# Side-chain swaps in a minibinder against a cupin domain-containing protein

The target is a cupin domain-containing protein from Phenylobacterium sp., possibly represented here by a single domain.

Target sequence: MAALAAITTLAAPASAQPDPKALAYKLPDQIAWQGDPVKGPLTYALWGDPAKPGPYAILVKWPPHQMSRPHTHPNDRHVYVISGTWWVGTGQTFSPDTTMPIPAGSVVTHFARQWHYDGAKDEAAVLEITGEGPQ

Starting minibinder, 91 residues: MDDKEVRDNLVELRFNRKTIKRMKKKAAKEISRRDRREARRLFRRVARLVDKAMRAVRRRDDKAYEKAYEAVRRALNRADDFLEEAIRRAR

Folding the sequences together gives this model.
């Protein structure tokens, strides 16, 4: 007769779950970031499609020590810095050393067809970007 | 690879070298002696890959540059992850 030792697991009290008909959510560790951090920043679409005409919102995560080269967008893009420090430069000459630090909590508008480059230095930067597509 | 690409690639690789310097300074101040050997190994690998990428740029070898630069990115990410963990362990 083998006595089975009961492992008593105490479940934490269940918190009230939001009604899924009223809201949907993703906690930070549930965000399914898209892309390859070796090749560029990661992205996650909040709503809309940045590749198509119409309004959109995305999250962008810059891995540390990575920057874009000078480029433009056809439409205004509105940026809110969620976390970390985002480093920005303007013009067609790529110069990471002269970029301006944009800390979390900042708002930035990159105007249509203006040359810029941006990214992260010692810490990753997470942004929300909204605009009218295509981006 | 045209002249603008050569300039921009070298600018970015020099930026990566400056990153390595900052990582070394941070490691010297903030991580334990136990972790320092691994940190130096990781930093040397990044430096070797940056040098390899620079040689590919000077030859204007697009395929070699692309491959070497992806290796630089992977090595930097690994070094950064290790350094952040090592700093946390030292607290």
């Amino acid at each position: 007769m083998a006595a089975l030792a009961a492992i008593t697991t105490l479940a934490a009290p269940a918190s009230a779950q939001p009604d899924p008909k009223a809201l949907a959510y993703k906690l930070p560790d549930q965000i399914a970031w898209q892309g390859d951090p070796v090749k560029g920043p990661l992205t996650y679409a909040l709503w809309g499609d940045p590749a198509k005409p119409g309004p959109y919102a995305i999250l962008v995560k810059w891995p540390p020590h990575q920057m874009s080269r000078p480029h433009t967008h056809p439409n205004d893009r509105h940026v809110y810095v969620i976390s970390g420090t985002w480093w920005v430069g303007t013009g067609q000459t790529f110069s990471p050393d002269t970029t301006m630090p944009i800390p979390a909590g900042s708002v930035v508008t990159h105007f249509a067809r203006q040359w810029h480059y941006d990214g992260a230095k010692d810490e990753a930067a997470v942004l929300e970007i909204t605009g009218e597509g295509p981006q | 690879m045209d002249d603008k690409e050569v300039r921009d690639n070298l600018v970015e690789l020099r930026f990566n070298r400056k990153t390595i310097k900052r990582m070394k300074k941070k490691a010297a101040k903030e991580i334990s002696r136990r972790d320092r050997r691994e940190a130096r190994r990781l930093f040397r690998r990044v430096a070797r890959l940056v040098d390899k990428a620079m040689r590919a740029v000077r030859r204007r070898d697009d395929k070699a540059y692309e491959k070497a630069y992806e290796a630089v990115r992977r090595a930097l990410n690994r070094a950064d992850d290790f350094l952040e963990e090592a700093i946390r362990r030292a607290r």

The site consists mostly of loops, with His65 and Gln66 on a strand. It combines nonpolar target residues (Val38, Phe94, Pro96) with charged ones (Arg69, Asp97, Asp122), and the binder meets it with helices 1 and 3. All structures and binding effects described here are computed, not measured. Each design makes one swap in the running best, initially the starting minibinder, and is compared with it.

## Arg73Asp

Arg73Asp is predicted to destabilize the complex. On binder helix 3, Arg73 lies against target Val38 and Gln66 and hydrogen-bonds to the backbone of Pro64 and His65. Aspartate only grazes this region, and binder Asp80 loses contact with target Pro64. The likely cause is that a short carboxylate offers neither arginine's reach nor its hydrogen-bond donors.

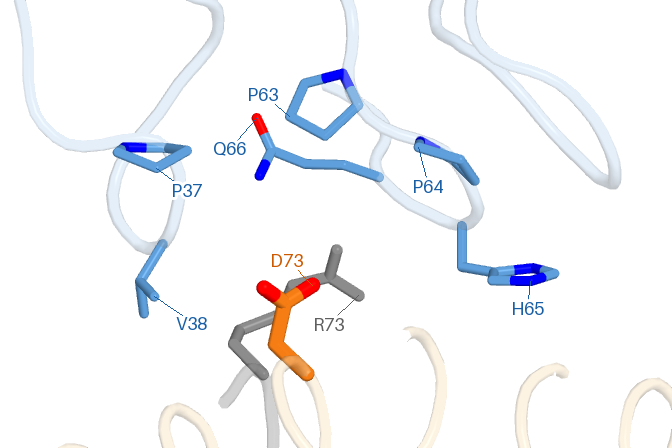
Arg73Asp, with the old side chain in gray, the new one in orange, and target residues including Val38, Pro64, His65 and Gln66 in blue. In every panel, a dashed line is a polar contact in that particular model; some don't hold up in repeat predictions, and the text doesn't count them.

## Glu70Asp

Glu70Asp is modelled as affinity-neutral. Both acids rest against target Val38 from helix 3, and aspartate adds a salt bridge to target Lys39. The new pairing may do little more than repay the cost of removing water from the charges. Glu70 stays.

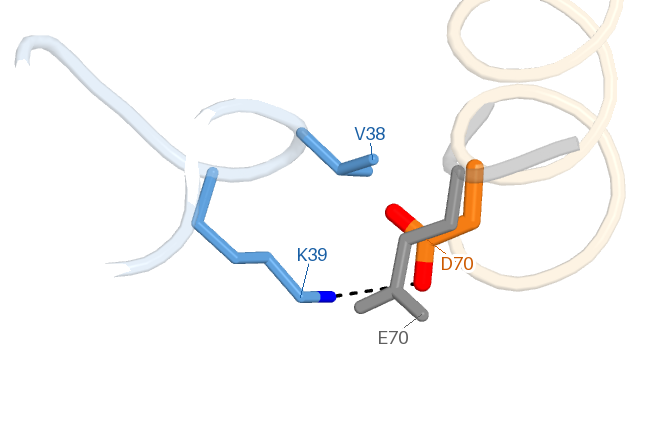
Glu70Asp beside target Val38 and Lys39.

## Asp8Trp

Asp8Trp gives what is expected to be a much worse binder. Asp8, on helix 1, contacts target Arg69 and Phe94. Tryptophan keeps both and adds target Pro70, while binder Met23 loses contact with target His65. The extra surface apparently cannot make up for removing a negative charge beside the arginine, and the bulk may also disturb the fit.

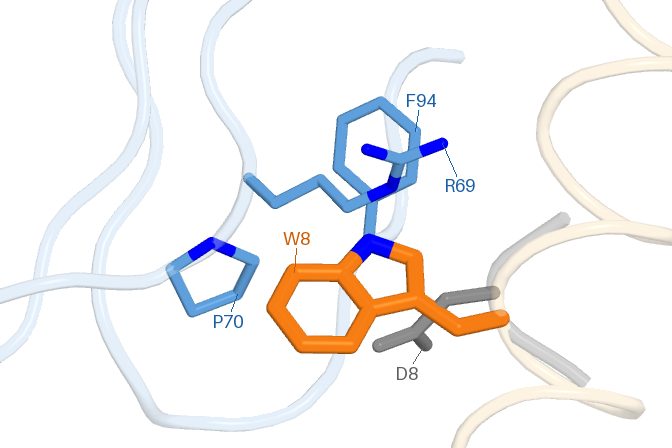
Asp8Trp with target Arg69, Pro70 and Phe94.

## Arg74Leu

With Arg74Leu, the complex is predicted to be about as stable as before. Either side chain at this helix 3 position leans on target Val38, which suggests that leucine can stand in for the aliphatic part of arginine. The swap is not carried forward.

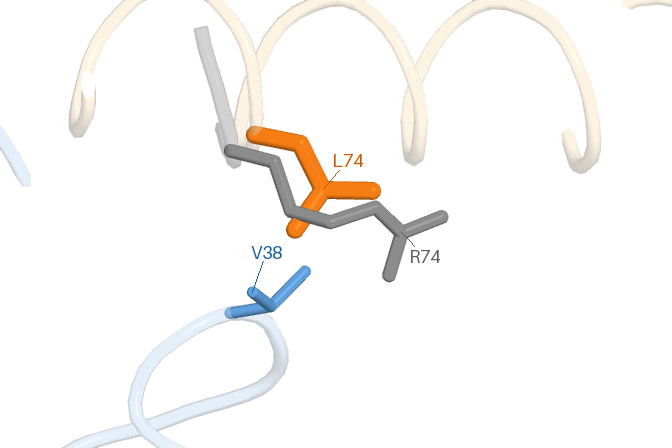
Arg74Leu next to target Val38.

## Lys4Gln

For Lys4Gln, the prediction is much worse binding. Lys4, early in helix 1, only brushes target Gln92, and the glutamine design cannot be placed reliably on the target. So faint an original contact does not explain so large an effect.

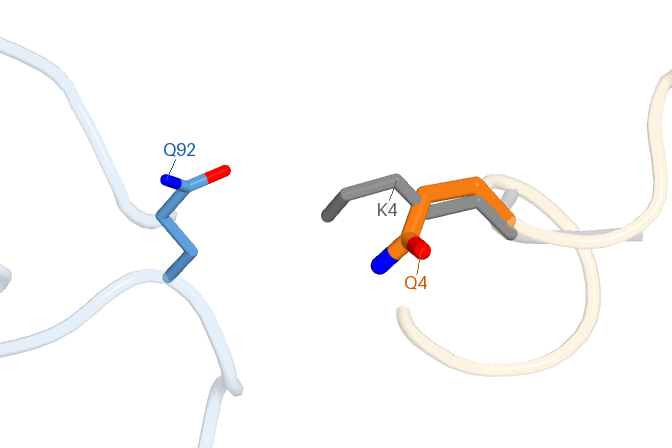
Lys4Gln laid onto the earlier design's pose, with target Gln92.

## Arg22Gln

Arg22Gln has essentially no effect on computed binding. Arg22, on helix 1, forms a salt bridge with target Asp122, whereas glutamine makes no lasting contact with the target. The ion pair therefore seems to contribute little.

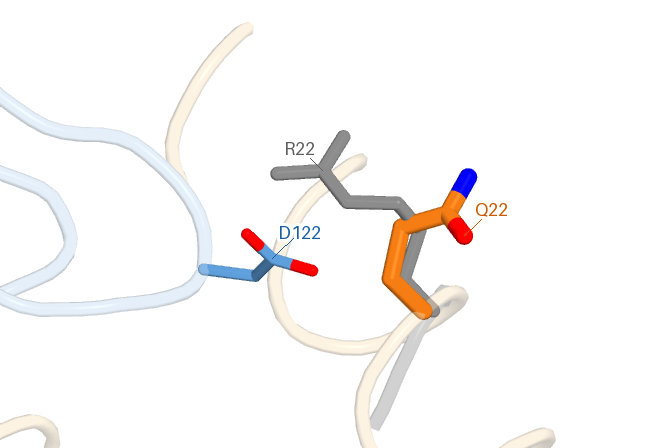
Arg22Gln with target Asp122.

## Arg22His

Arg22His leaves the modelled stability of the complex about the same. Histidine gives up the salt bridge and only skims target Asp122. As with glutamine, the bridge appears dispensable, perhaps because water competes well for these charges. Arg22 stays.

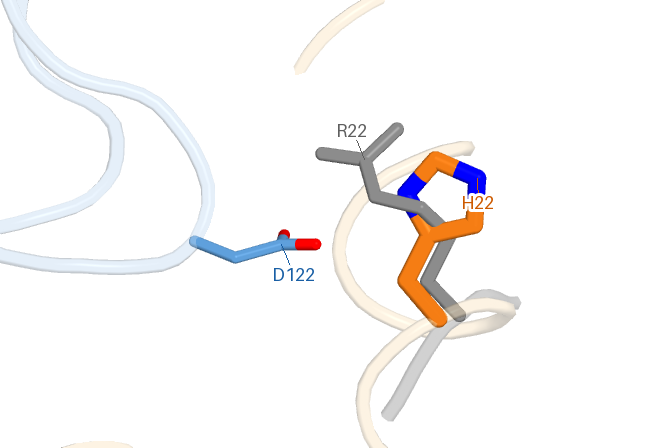
Arg22His with target Asp122.

## Asp80Arg

Asp80Arg is predicted to be affinity-neutral. Asp80, on helix 3, contacts target Pro64 and hydrogen-bonds to His65. Arginine keeps Pro64 but bonds to the backbone of target Asp122 instead. Elsewhere, binder Phe15 gains contact with target Asp97, and binder Met23 loses target His65. These exchanges plausibly cancel, and the starting minibinder remains the running best.

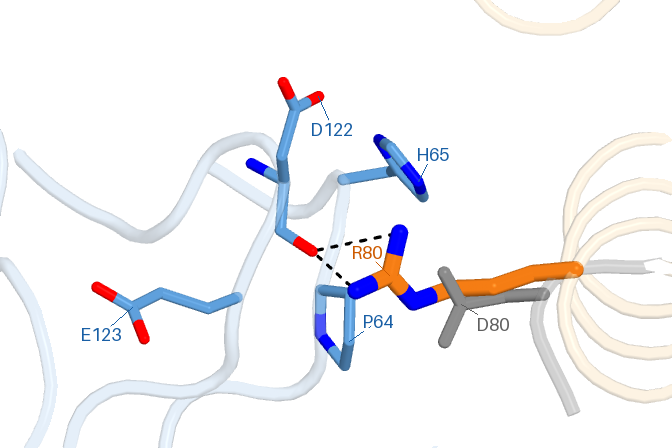
Asp80Arg among target Pro64, His65, Asp122 and Glu123.

## Val11Ala

Val11Ala is expected to make a better binder. Val11, on helix 1, sits against target Phe94 and Pro96, which alanine hardly reaches. Reduced contact does not itself explain the gain. Alanine favors helices more than β-branched valine does, and its small size may let the helix settle more comfortably against this loop. This design becomes the running best.

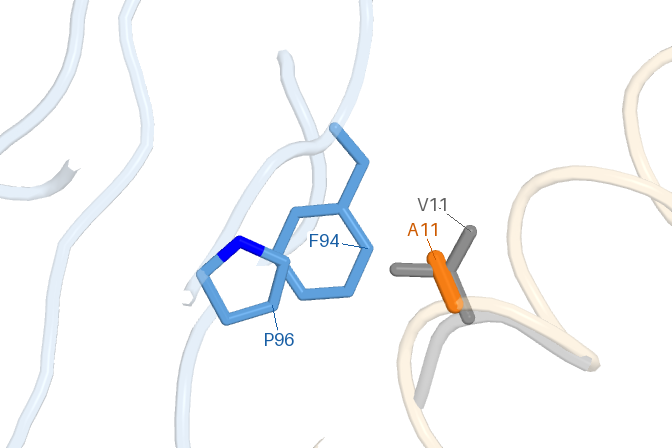
Val11Ala facing target Phe94 and Pro96.

## Phe15Trp

Once the binder acquires Phe15Trp, the complex is predicted to be more stable. Phe15, one turn along from Ala11, lies among target His65, Pro96 and Lys121. Tryptophan retains these and extends to Gln66 and Met67, although binder Arg22 no longer lies as closely against target Asp122. The larger indole probably covers this surface between strand and loops more completely. The swap is carried forward with Val11Ala.

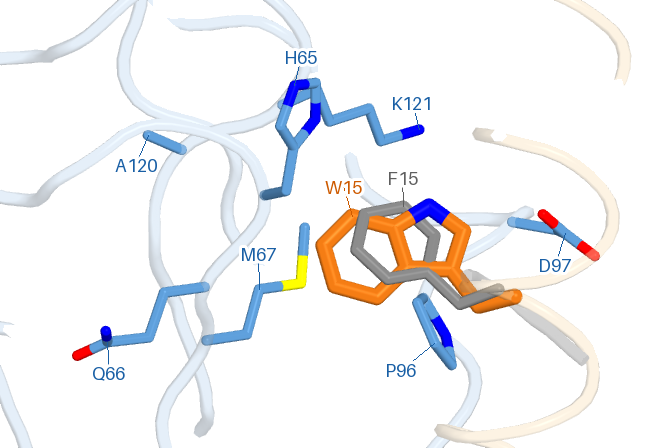
Phe15Trp with target residues including His65, Gln66, Met67, Pro96 and Lys121.

## Lys4Tyr

For Lys4Tyr, the prediction is little change in binding. In the running best, Lys4 hydrogen-bonds to the backbone of target Gln92, while tyrosine finds no consistent partner. Binder Arg7 gains contact with target Thr93, and binder Asp8 loses its contact with target Arg69. The lysine's bond seems minor or readily offset, and the swap is not kept.

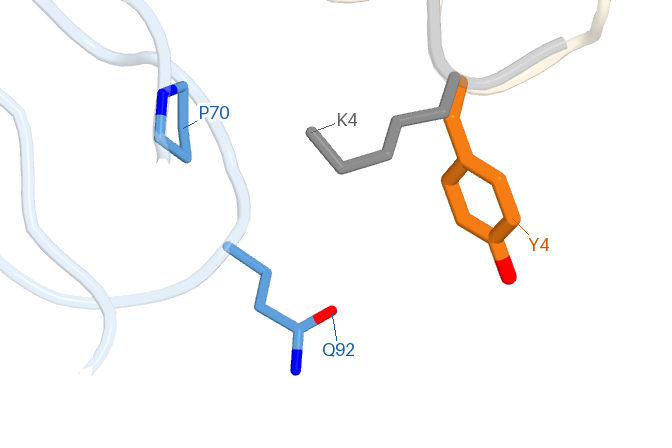
Lys4Tyr with target Pro70 and Gln92.

## Asp8Leu

Asp8Leu weakens predicted binding. Like tryptophan, leucine keeps target Arg69 and Phe94 and adds Pro70. Binder Lys4 also loses its hydrogen bond to target Gln92. Two hydrophobic residues of different size both fare worse than aspartate, suggesting that a small acid suits the neighborhood of target Arg69 better than added nonpolar surface does.

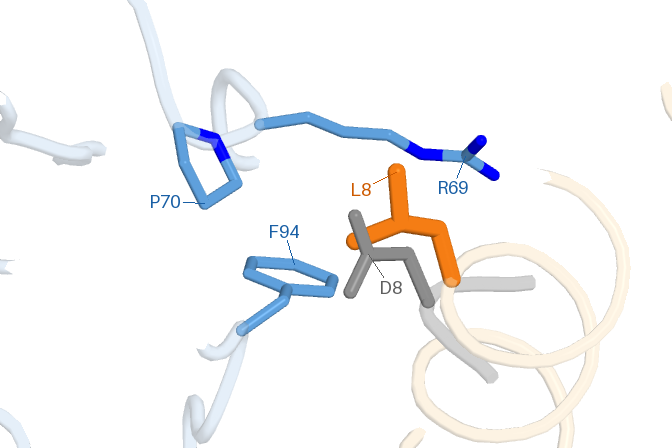
Asp8Leu with target Arg69, Pro70 and Phe94.

## Lys4Asp

Lys4Asp leaves the computed stability of the complex roughly unchanged. The bond to target Gln92 disappears, and binder Arg7 again meets target Thr93. Since even charge reversal is tolerated, a need for positive charge is unlikely to account for the Lys4Gln result, which comes from the starting background and remains unexplained. Lys4 stays.

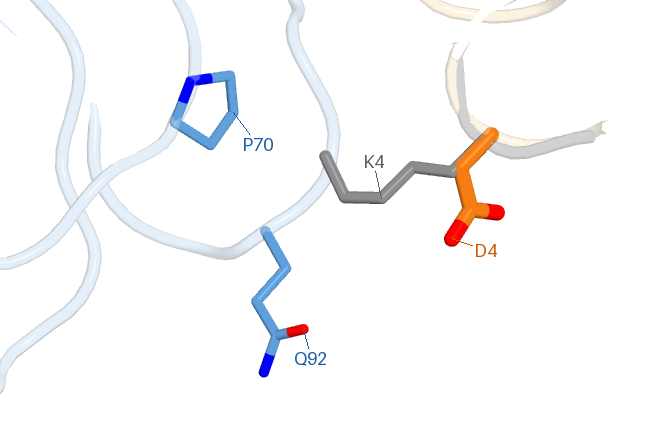
Lys4Asp with target Pro70 and Gln92.

## Tyr69Arg

Tyr69Arg is modelled as affinity-enhancing. Binder Tyr69, on helix 3, has no persistent target contact. The new arginine lies near the target's own Arg69, a meeting of like charges that would ordinarily be unfavorable.

The benefit may be indirect. Binder Tyr65 gains a hydrogen bond to target Arg69, and binder Arg73 gains bonds to target Gln66 and the backbone of Val38, while binder Glu12 loses contact with target Phe94. A better-seated helix 3 could outweigh the repulsion. This design becomes the running best.

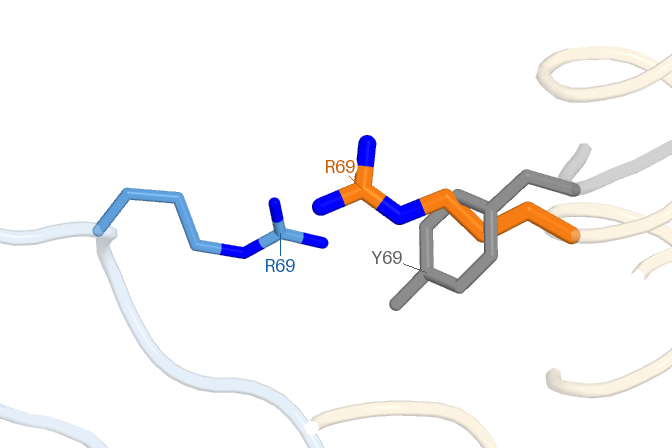
The binder swap Tyr69Arg with target Arg69.

## Met23Leu

Met23Leu is probably a neutral change for predicted binding. Met23, on helix 1, makes only glancing contact with target His65, and leucine has no steady partner. The position appears peripheral, and methionine is retained.

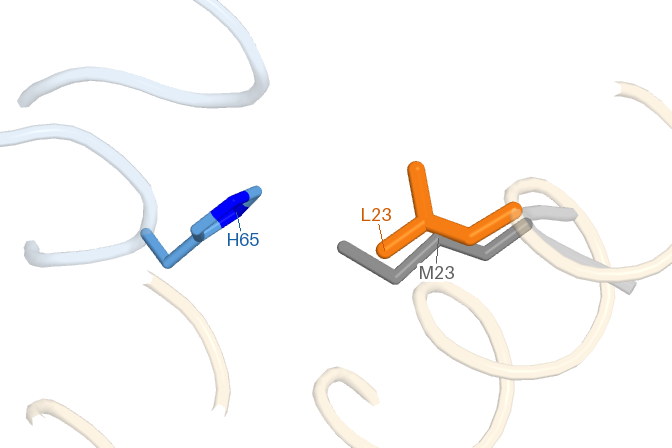
Met23Leu with target His65.

## Glu5Leu

With Glu5Leu, the complex is expected to be about as stable as before. Both side chains at this helix 1 position just skirt target Arg69, so the acid is presumably too loosely engaged for its removal to matter. The running best is unchanged.

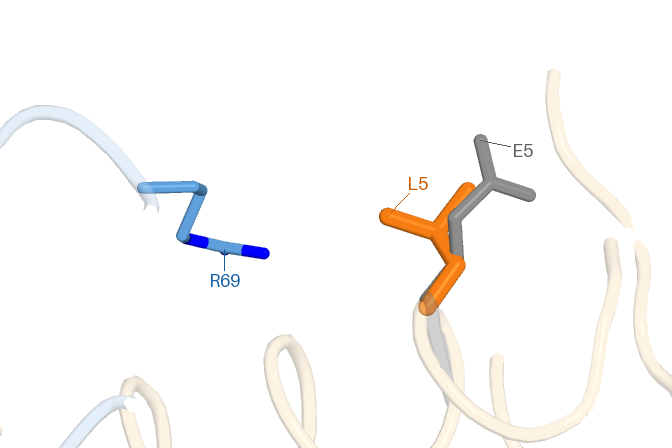
Glu5Leu with target Arg69.

## Val11Ala + Phe15Trp + Tyr69Arg

The best design of the series carries Val11Ala + Phe15Trp + Tyr69Arg. It is predicted to bind far better than the starting minibinder, and its interface is modelled with confidence.

Final sequence: MDDKEVRDNLAELRWNRKTIKRMKKKAAKEISRRDRREARRLFRRVARLVDKAMRAVRRRDDKAYEKAREAVRRALNRADDFLEEAIRRAR

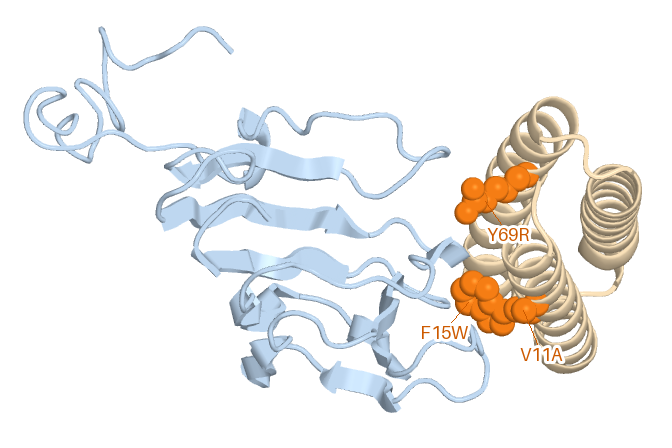
The whole final complex, with the target in pale blue, the binder in pale orange, and the side chains of Val11Ala + Phe15Trp + Tyr69Arg as orange spheres.

## What the target wants from a binder

On binder helix 1, the predictions favor aspartate at position 8 beside target Arg69, a small alanine at 11 opposite Phe94 and Pro96, and a large tryptophan at 15 reaching the strand from His65 to Met67. Binder Asn9 and Glu12 also engage target Arg69, and binder Lys18 pairs with target Asp97, but no swap tests these contacts.

On helix 3, they favor arginine at 73, a long hydrogen-bond donor for target Gln66 and the nearby backbone. They also prefer arginine to tyrosine at 69, possibly for its effect on neighboring residues.

Binder positions 5, 22, 23, 70, 74 and 80 tolerate the swaps tried, and gaining or losing a salt bridge there is a poor guide to the outcome. Position 4 gives mixed results, with glutamine strongly disfavored for no evident reason. The predictions argue against hydrophobic replacements at position 8, even when they add contact, and against a short acid at 73.